Scientist: The target is an HMA domain-containing protein from Helicobacter.
Target sequence: MQNLTLKVGGIHCENCASKVKSILKGIKGVKHIEVEVIKMQGSGIVKIEFDAPASIEAIKEEILDCGYEVLE
Starting antibody, VH then VL: VH: EVQLVESGGGLVQPGGSLRLSCAASGFTISEYSMHWVRQAPGKGLEWVARITVKTGVIRYADSVKGRFTISADTSKNTAYLQMNSLRAEDTAVYYCARTTVGLSTNTRAFDYWGQGTLVTVSS VL: DIQMTQSPSSLSASVGDRVTITCRASQDLSYDGKNYLAWYQQKPGKAPKLLIYWASSLQSGVPSRFSGSGSGTDFTLTISSLQPEDFATYYCQQGLSLPWTFGQGTKVEIK

Modelled complex:
Amino acid sequence: MQNLTLKVGGIHCENCASKVKSILKGIKGVKHIEVEVIKMQGSGIVKIEFDAPASIEAIKEEILDCGYEVLE
Amino acid sequence: EVQLVESGGGLVQPGGSLRLSCAASGFTISEYSMHWVRQAPGKGLEWVARITVKTGVIRYADSVKGRFTISADTSKNTAYLQMNSLRAEDTAVYYCARTTVGLSTNTRAFDYWGQGTLVTVSS
Amino acid sequence: DIQMTQSPSSLSASVGDRVTITCRASQDLSYDGKNYLAWYQQKPGKAPKLLIYWASSLQSGVPSRFSGSGSGTDFTLTISSLQPEDFATYYCQQGLSLPWTFGQGTKVEIK
Repeated sequence: MQNLTLKVGGIHCENCASKVKSILKGIKGVKHIEVEVIKMQGSGIVKIEFDAPASIEAIKEEILDCGYEVLE
Repeated sequence: EVQLVESGGGLVQPGGSLRLSCAASGFTISEYSMHWVRQAPGKGLEWVARITVKTGVIRYADSVKGRFTISADTSKNTAYLQMNSLRAEDTAVYYCARTTVGLSTNTRAFDYWGQGTLVTVSS
Repeated sequence: DIQMTQSPSSLSASVGDRVTITCRASQDLSYDGKNYLAWYQQKPGKAPKLLIYWASSLQSGVPSRFSGSGSGTDFTLTISSLQPEDFATYYCQQGLSLPWTFGQGTKVEIK
């Protein structure tokens, strides 16, 4: 079980957060996802619990493919 | 050597269905993302769908969402595109192509393509 | 979606000429030090062939007369000395976010 916390740019609202959750939930190996929207910054804190075959690199790719920016 | 071979194209009436296959050799699709890209006669290229085989993540272009289904069978090293409710605007050569997985190595460009299979949707 | 605009739509040139093709993206294609811009060559009846990835990296097996440059939103493919086998249509492609999109193409004709 691995844990990852990312700051993701472009998350402005609950709809954006739901889109991110939906895409990441589809990754085989992802177990749990939490997204906290930071409305004033237009970003979100994304916390992910996962096992193989999911990976940090694959998770970041899916976020990028949604049109969001991985800040850290 | 890496090869991708599409098959299953043909002539079909509007509303009909076809299933395309992309047989891969020289690599194992389980380590890649497999894509379909189409080109209408005399036109440019349009990305259609992707499956990241290891993680099972699938994405579609809006123009085909709900009508097309991408899948993979790792035991046959083959990707598929099931096309339902076909329309005249789906007429194109359909290419399969691959990308690696992971931002550190993935160029996010298609290094190998099949030769394509023609789908014609006509009354 | 990210729109990709190529210029010119077509051109004619002689063997040995320097040819440049430009591609403009509607959004910055850079992420973490890389520009996700690729160039392809397509000959009639054939699949596209990858020439350049990450804006400027030459794909293995591609002749060194092909080069890519640019960053952000503006990119250029250059053929330093046009050869008869370079007759083709050229496409740029963004790989930053799905749907990955292509320019409309530039047809290069050899005189």
The structures and binding effects we discuss are all calculated; none has been tested at the bench. The first mutant carries two swaps, H:Arg50Leu and H:Arg108Lys, with residues numbered straight along each chain. What do the two arginines do beforehand, and what happens?

Colleague: H:Arg50, in CDR-H2, forms salt bridges with the target's Glu62 and Asp65. H:Arg108, in CDR-H3, does the same with the target's Glu61 and Asp65. The mutant ranks worse in the predictions, so the starting design remains the baseline. H:Lys108 keeps both salt bridges, but H:Leu50 has no steady contact with the target. A likely reason is that leucine carries no charge to offer two acids, though the swaps came together and can't be judged separately.

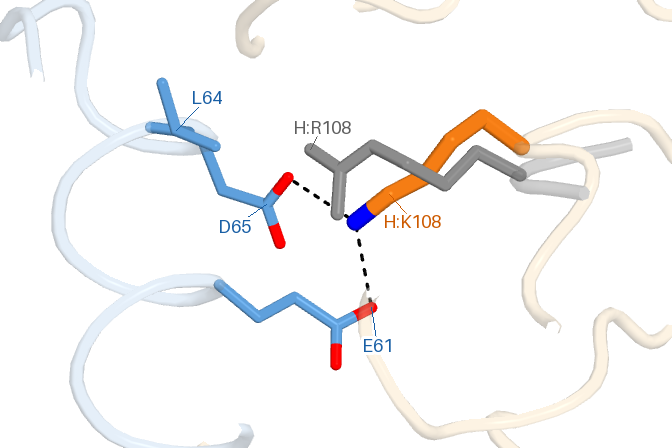
Close-up of H:Arg108Lys, with the old side chain gray, the new one orange, and the target's Glu61, Leu64 and Asp65 blue. Each close-up shows one of several predicted models, with close polar atoms joined by dashes; the discussion ignores those that don't recur across predictions.

Scientist: Now the light chain: L:Tyr31Asn in CDR-L1 with L:Leu98Pro in CDR-L3. What is there to lose or gain?

Colleague: L:Tyr31 lies against the target's Leu64 and Val70, and its side chain hydrogen-bonds to the backbone of Val70. L:Leu98 touches the target's Asp65 and pairs with it backbone to backbone. Predicted affinity is much lower for this mutant, and the baseline is unchanged. The model can't place the mutant reliably, so there are no new contacts to read. One plausible factor is that asparagine lacks the aromatic ring that covers Leu64, but the proline may matter as much.

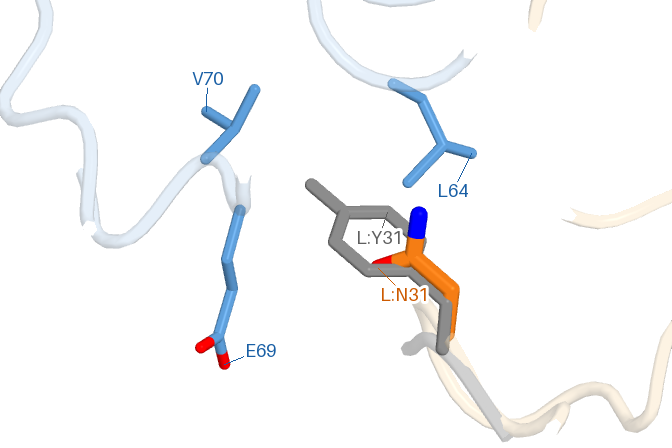
Close-up of L:Tyr31Asn, the mutant laid onto the earlier design's pose, with the target's Leu64, Glu69 and Val70.

Scientist: Next, two neighbors in CDR-H3, H:Gly102His and H:Leu103Ile. What do they hold?

Colleague: H:Gly102 gives a backbone hydrogen bond to the target's Glu61. H:Leu103 gives one to Glu57, and its side chain rests on the target's Lys60, Glu61 and Leu64.

Scientist: And with both swapped?

Colleague: The pair is predicted to diminish binding strongly, so the baseline stays. H:His102 has no lasting contact, H:Ile103 touches only Glu57, and the neighboring H:Ser104 loses its backbone bond to Glu57. Perhaps the bulkier histidine doesn't fit where glycine sat, but nothing here separates it from the isoleucine.

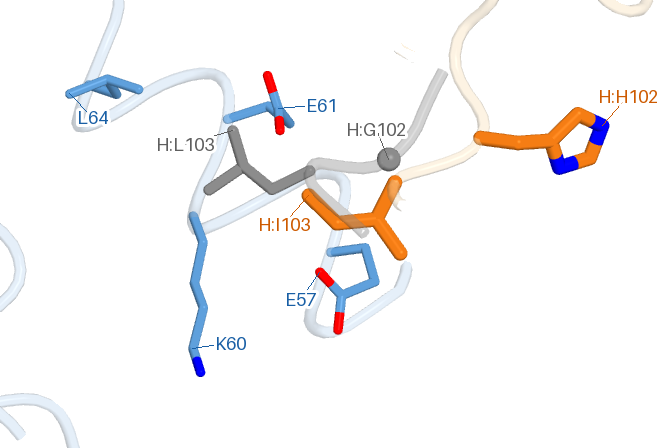
Close-up of H:Leu103Ile and H:Gly102His, with the target's Glu57, Lys60, Glu61 and Leu64.

Scientist: A single swap this time, L:Leu96Lys in CDR-L3. The leucine sits on the target's Leu64. What does a lysine do there?

Colleague: Computed binding goes up, and L:Lys96 joins the baseline. The lysine still lies along Leu64 and adds a salt bridge to the target's Glu69, which L:Tyr31 now touches too. The likely reason is simple: a long side chain can keep the greasy contact while its positive charge meets an acid. With only one swap made, the gain belongs to it.

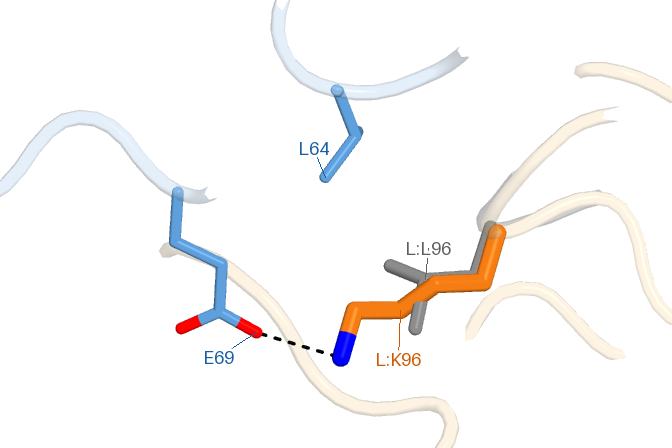
Close-up of L:Leu96Lys, with the target's Leu64 and Glu69.

Scientist: On that new baseline, H:Arg59Met in CDR-H2. What does the arginine touch?

Colleague: It lies against the target's Ile23. The methionine mutant ranks worse, and H:Arg59 stays. H:Met59 makes only a glancing contact with the target's Cys66. Elsewhere, H:Ser104 loses its bond to Glu57, H:Asn106 comes off Glu61, and L:Lys96 no longer covers Leu64. Methionine is uncharged, and the loss of a positive charge near so many acids may be part of the cost.

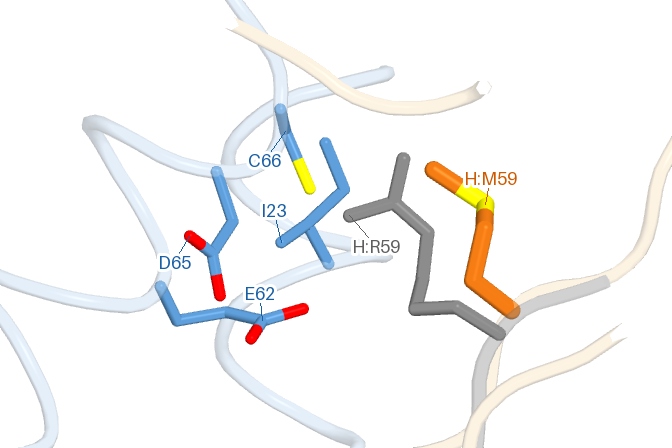
Close-up of H:Arg59Met, with the target's Ile23, Glu62, Asp65 and Cys66.

Scientist: Then one swap on each chain, H:Thr55Ala and L:Tyr31Phe. What are the old contacts?

Colleague: H:Thr55, in CDR-H2, rests on the target's Ile27 and pairs backbone to backbone with Lys28. L:Tyr31 now covers Leu64 and Glu69 while keeping its hydrogen bond to the backbone of Val70.

Scientist: Phenylalanine keeps the ring, and alanine is just smaller. Is that enough?

Colleague: Not by these predictions: computed binding goes down sharply, and the baseline holds. H:Ala55 keeps the backbone pairing but loses Ile27. L:Phe31 sits on Leu64 and Val70 without the hydrogen bond. The salt bridge from L:Lys96 to Glu69 and the hydrogen bond from L:Trp100 to Asp65 also disappear. Phenylalanine has no hydroxyl, which fits the lost bond, but the two swaps share the blame.

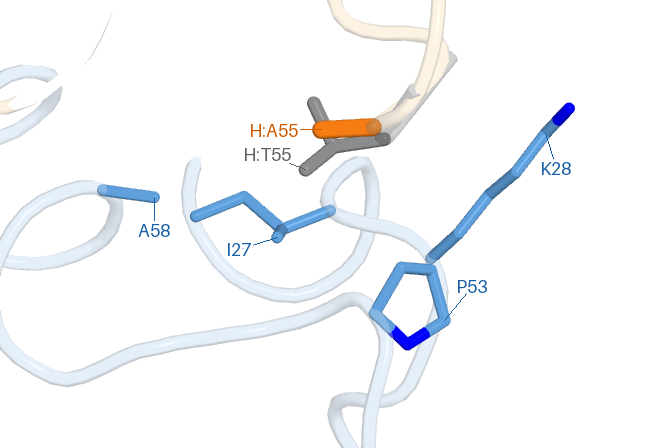
Close-up of H:Thr55Ala, with the target's Ile27, Lys28, Pro53 and Ala58.

Scientist: What about H:Arg108Glu with L:Trp100Arg? The first reverses a charge, and the second adds one.

Colleague: H:Arg108 bridges to the target's Glu61 and Asp65, and L:Trp100, in CDR-L3, hydrogen-bonds to Asp65. Together the swaps are expected to reduce affinity, so neither is kept. L:Arg100 does form a salt bridge with Asp65, but H:Glu108 ends up close to that same residue. Two negative charges side by side should repel, which may outweigh the new bridge.

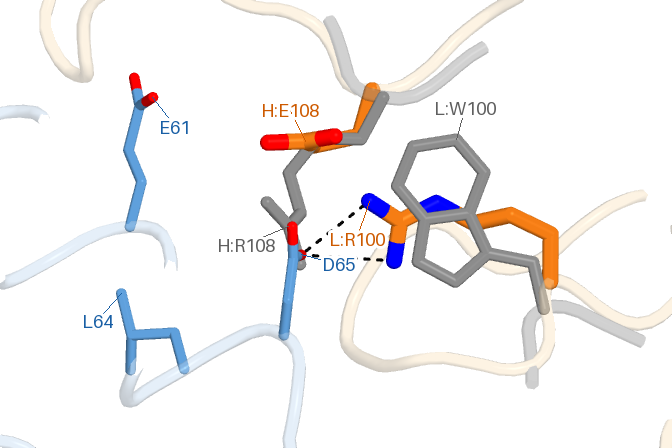
Close-up of H:Arg108Glu and L:Trp100Arg, with the target's Glu61, Leu64 and Asp65.

Scientist: Next is L:Tyr31Phe again, now beside L:Lys96Gln. So the tyrosine's hydroxyl and the lysine's charge both go?

Colleague: Yes. Before the change, L:Tyr31 bonds to the backbone of Val70 and covers Leu64 and Glu69, while L:Lys96 lies on Leu64 and bridges to Glu69. The mutant ranks far worse, leaving the baseline alone. It has no dependable predicted pose, so its contacts can't be described. Glutamine is neutral and can't replace the salt bridge, a reasonable partial explanation, though the share of each swap is unknown.

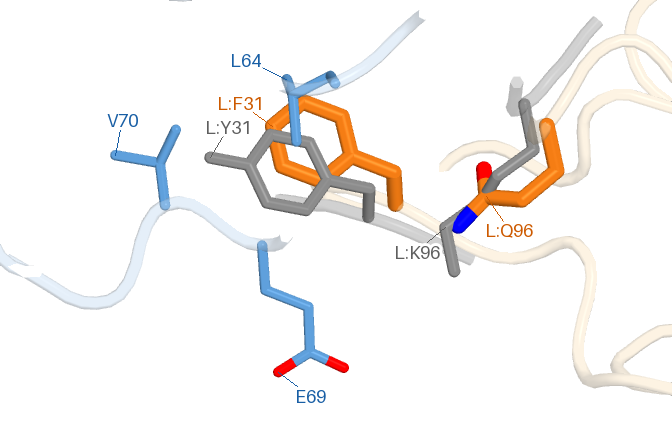
Close-up of L:Tyr31Phe and L:Lys96Gln, with the target's Leu64, Glu69 and Val70.

Scientist: L:Leu98Trp comes alone. The leucine touches Asp65 and pairs with its backbone. Does a larger side chain cover more?

Colleague: It isn't predicted to help: affinity is computed to be much lower, and L:Leu98 stays. L:Trp98 keeps both contacts with Asp65, so the loss doesn't show at the position itself. It shows further off, where H:Arg59 leaves Ile23, H:Asn106 leaves Glu61, and L:Lys96 loses its bridge to Glu69. Tryptophan's bulk may push the fit out of place, but the contacts alone don't prove it.

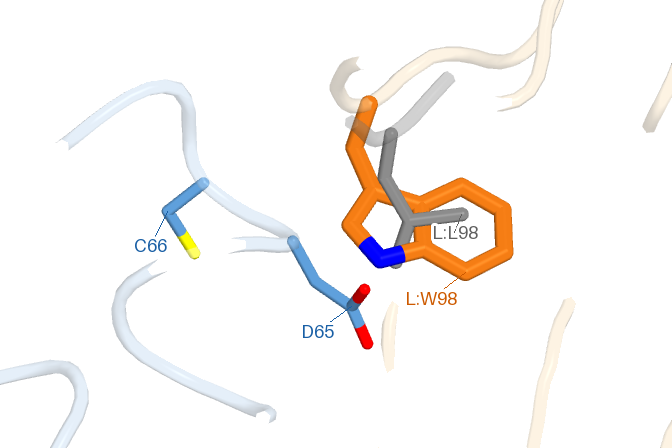
Close-up of L:Leu98Trp, with the target's Asp65 and Cys66.

Scientist: Back to the heavy chain, with H:Arg59Phe. The arginine lies on Ile23, so would an aromatic ring suit that spot?

Colleague: The ring does reach Ile23, and Cys66 as well, yet the mutant is predicted to diminish binding strongly. The baseline keeps its arginine. H:Lys54 comes off Pro53, H:Leu103 off Leu64, and H:Ser104 loses its bond to Glu57. Since the greasy contact survives, the missing positive charge is the likelier problem, as it could be with methionine.

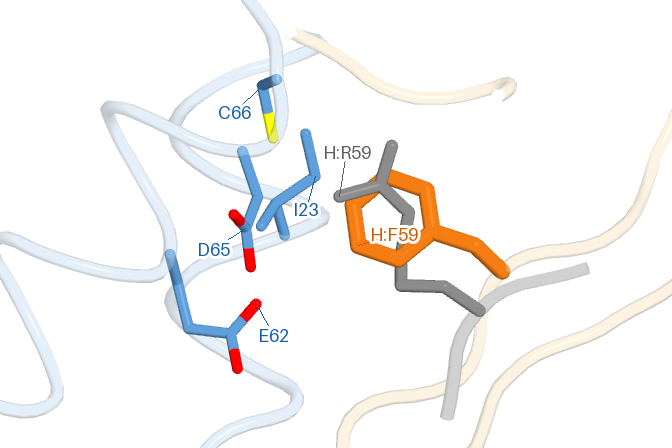
Close-up of H:Arg59Phe, with the target's Ile23, Glu62, Asp65 and Cys66.

Scientist: L:Tyr31Asp is next, with nothing else changed. It replaces the ring on Leu64 and Glu69, and the bond to Val70's backbone, with a small acid. How does it fare?

Colleague: Predicted affinity is far lower, and the tyrosine stays. The model finds no pose it can trust. Aspartate has no ring and would bring a negative charge toward Glu69, so a poor match is a fair inference. This time no second swap clouds the result.

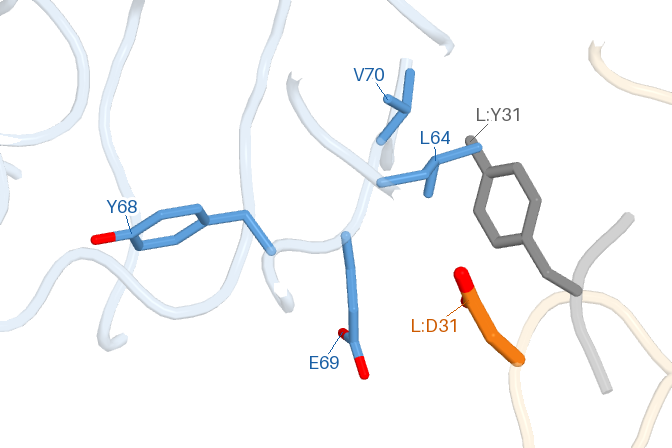
Close-up of L:Tyr31Asp, with the target's Leu64, Tyr68, Glu69 and Val70.

Scientist: Now H:Arg108Glu without the light-chain swap. The arginine's bridges to Glu61 and Asp65 are at stake again. What does the single mutant show?

Colleague: Computed binding goes down by a wide margin, and the baseline is unchanged. The placement is too uncertain to read contacts from. The likely cause is the reversed charge, which puts an acid where the target already presents two. Here the drop can be assigned to position 108 itself.

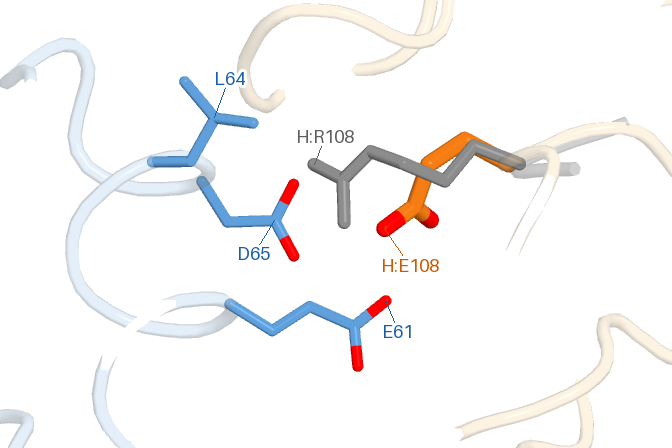
Close-up of H:Arg108Glu, the mutant laid onto the earlier design's pose, with the target's Glu61, Leu64 and Asp65.

Scientist: Then H:Arg59Gln plus L:Leu98Gly. One gives up a charge, the other a whole side chain. What changes?

Colleague: At the outset H:Arg59 is on Ile23, and L:Leu98 touches and backbone-pairs with Asp65. The double mutant ranks far worse, so both old residues remain. H:Gln59 only grazes Asp65 and Cys66. L:Gly98 keeps backbone bonds, to Leu64 and Asp65, but has no side chain to lay on the target. Contacts from H:Lys54, H:Asn106 and L:Ser97 go too. Losing charge and greasy surface together may explain it, in unknown proportions.

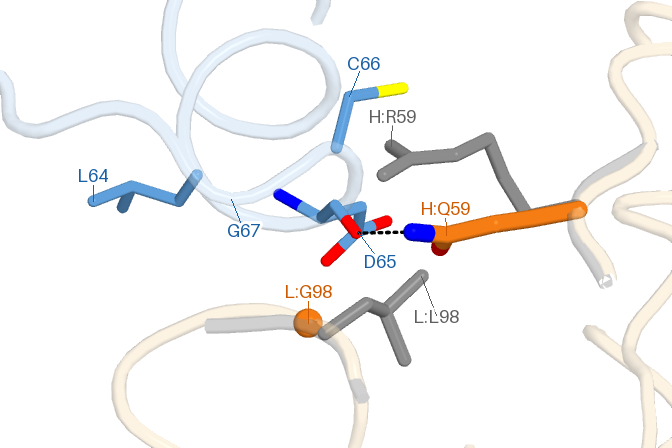
Close-up of H:Arg59Gln and L:Leu98Gly, the old binder laid onto the new pose, with the target's Leu64, Asp65, Cys66 and Gly67.

Scientist: H:Arg50Tyr and H:Gly56Thr, both in CDR-H2. Can tyrosine stand in for the arginine that bridges to Glu62 and Asp65?

Colleague: Only in part. H:Tyr50 hydrogen-bonds to both acids, and H:Thr56 brushes Gly26, as the glycine did, and Lys28.

Scientist: So how does it rank?

Colleague: Much worse, and the baseline stays. H:Arg59 also leaves Ile23, and L:Trp100 loses its bond to Asp65. Neutral tyrosine can't form a salt bridge, which may account for some of the drop, but H:Gly56Thr can't be ruled out.

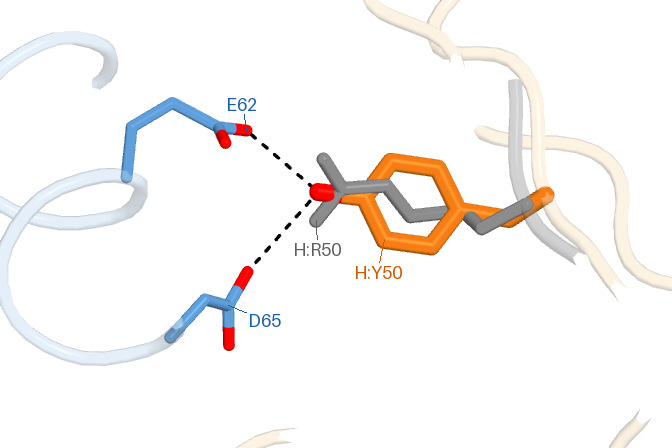
Close-up of H:Arg50Tyr, with the target's Glu62 and Asp65.

Scientist: H:Val57Glu, alone. The valine rests on the target's Ile27 and Glu62. What does the acid do?

Colleague: It is expected to reduce affinity severely, so valine stays. H:Glu57 still touches Ile27 but sits close to Glu62, and H:Arg59 loses Ile23. Repulsion between two negative side chains is the simplest reading.

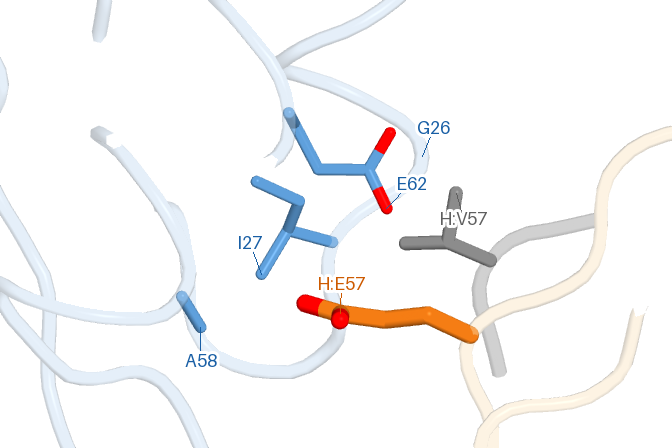
Close-up of H:Val57Glu, with the target's Gly26, Ile27, Ala58 and Glu62.

Scientist: Another CDR-H2 pair, H:Thr55Ile and H:Ile58Glu. The threonine is on Ile27 and backbone-paired with Lys28. Does H:Ile58 touch anything?

Colleague: Nothing steadily, before or after. The mutant is predicted to boost binding, and both swaps enter the baseline. H:Ile55 keeps Ile27 and the Lys28 pairing, and reaches Ala58 and Glu62 as well. A larger greasy side chain covering more of the target is a sensible reason, though H:Glu58 may contribute in a way the contacts don't reveal.

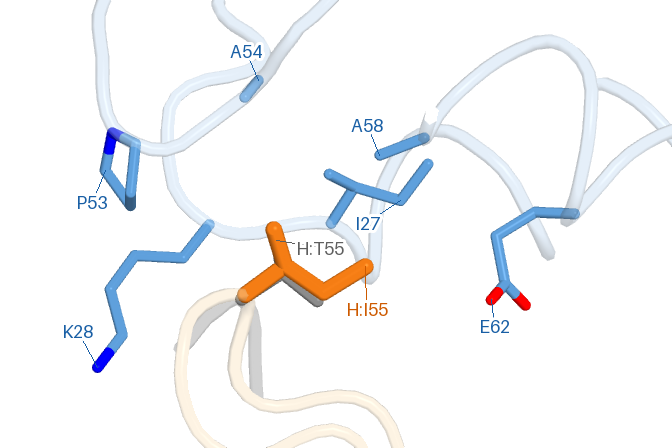
Close-up of H:Thr55Ile, with the target's Ile27, Lys28, Pro53, Ala54, Ala58 and Glu62.

Scientist: And H:Val53Pro on top of that? The valine has no steady contact either.

Colleague: It ranks about level with the baseline, so valine is kept. H:Pro53 touches nothing steadily, while H:Ile55 loses Ala58 and Glu62. Why that loss costs nothing in the ranking, the contacts don't say.

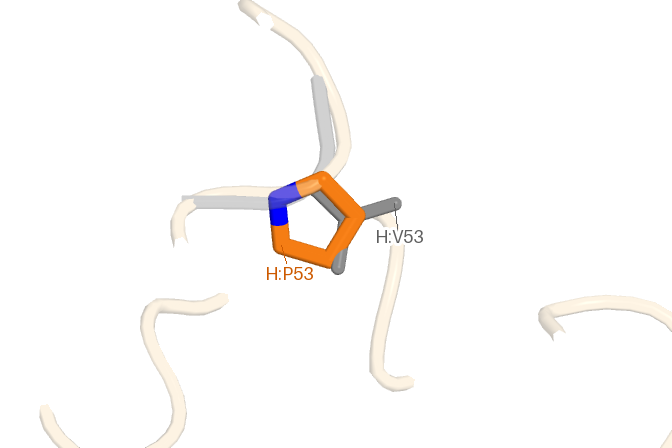
Close-up of H:Val53Pro, with no target residue near enough to be drawn.

Scientist: Which design finishes on top?

Colleague: The one carrying L:Leu96Lys, H:Thr55Ile and H:Ile58Glu, which ranks better than the start.
Final design, VH then VL: VH: EVQLVESGGGLVQPGGSLRLSCAASGFTISEYSMHWVRQAPGKGLEWVARITVKIGVERYADSVKGRFTISADTSKNTAYLQMNSLRAEDTAVYYCARTTVGLSTNTRAFDYWGQGTLVTVSS VL: DIQMTQSPSSLSASVGDRVTITCRASQDLSYDGKNYLAWYQQKPGKAPKLLIYWASSLQSGVPSRFSGSGSGTDFTLTISSLQPEDFATYYCQQGKSLPWTFGQGTKVEIK

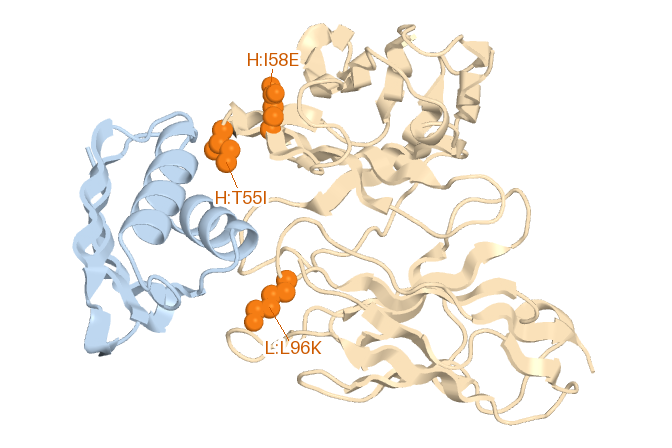
The whole final complex, target pale blue and binder pale orange, with the side chains that differ from the start as orange spheres.

Scientist: So what does this target want from a binder?

Colleague: Above all, the predictions favor positive charge facing its acidic patch of Glu61, Glu62, Asp65 and Glu69. At H:108 they favor a basic residue, and glutamate does badly even alone. At H:59 arginine outranks methionine and phenylalanine, and in the final model it bridges to Glu62. H:Arg50 looks valuable too, though both of its replacements came with a partner swap. L:Lys96 is the clearest gain.

Scientist: And the greasy contacts?

Colleague: They favor a mid-sized greasy residue at H:55, over Ile27 and Ala58, with the caveat that H:Ile58Glu came along. H:Val57 suits the same area. L:Tyr31 seems to need both ring and hydroxyl, although only the aspartate swap was tried alone. L:Leu98 is best left as it is, since tryptophan alone ranks far worse. H:Gly102 and H:Leu103 also look worth keeping, but they were only changed together.

Scientist: What should a designer avoid?

Colleague: Acids pointed at that patch, first of all: H:108 and H:57 both show the predicted cost. Next, trading a charged residue for a neutral one because it still makes contact, as H:Phe59 does. Surviving contacts don't guarantee a good predicted rank.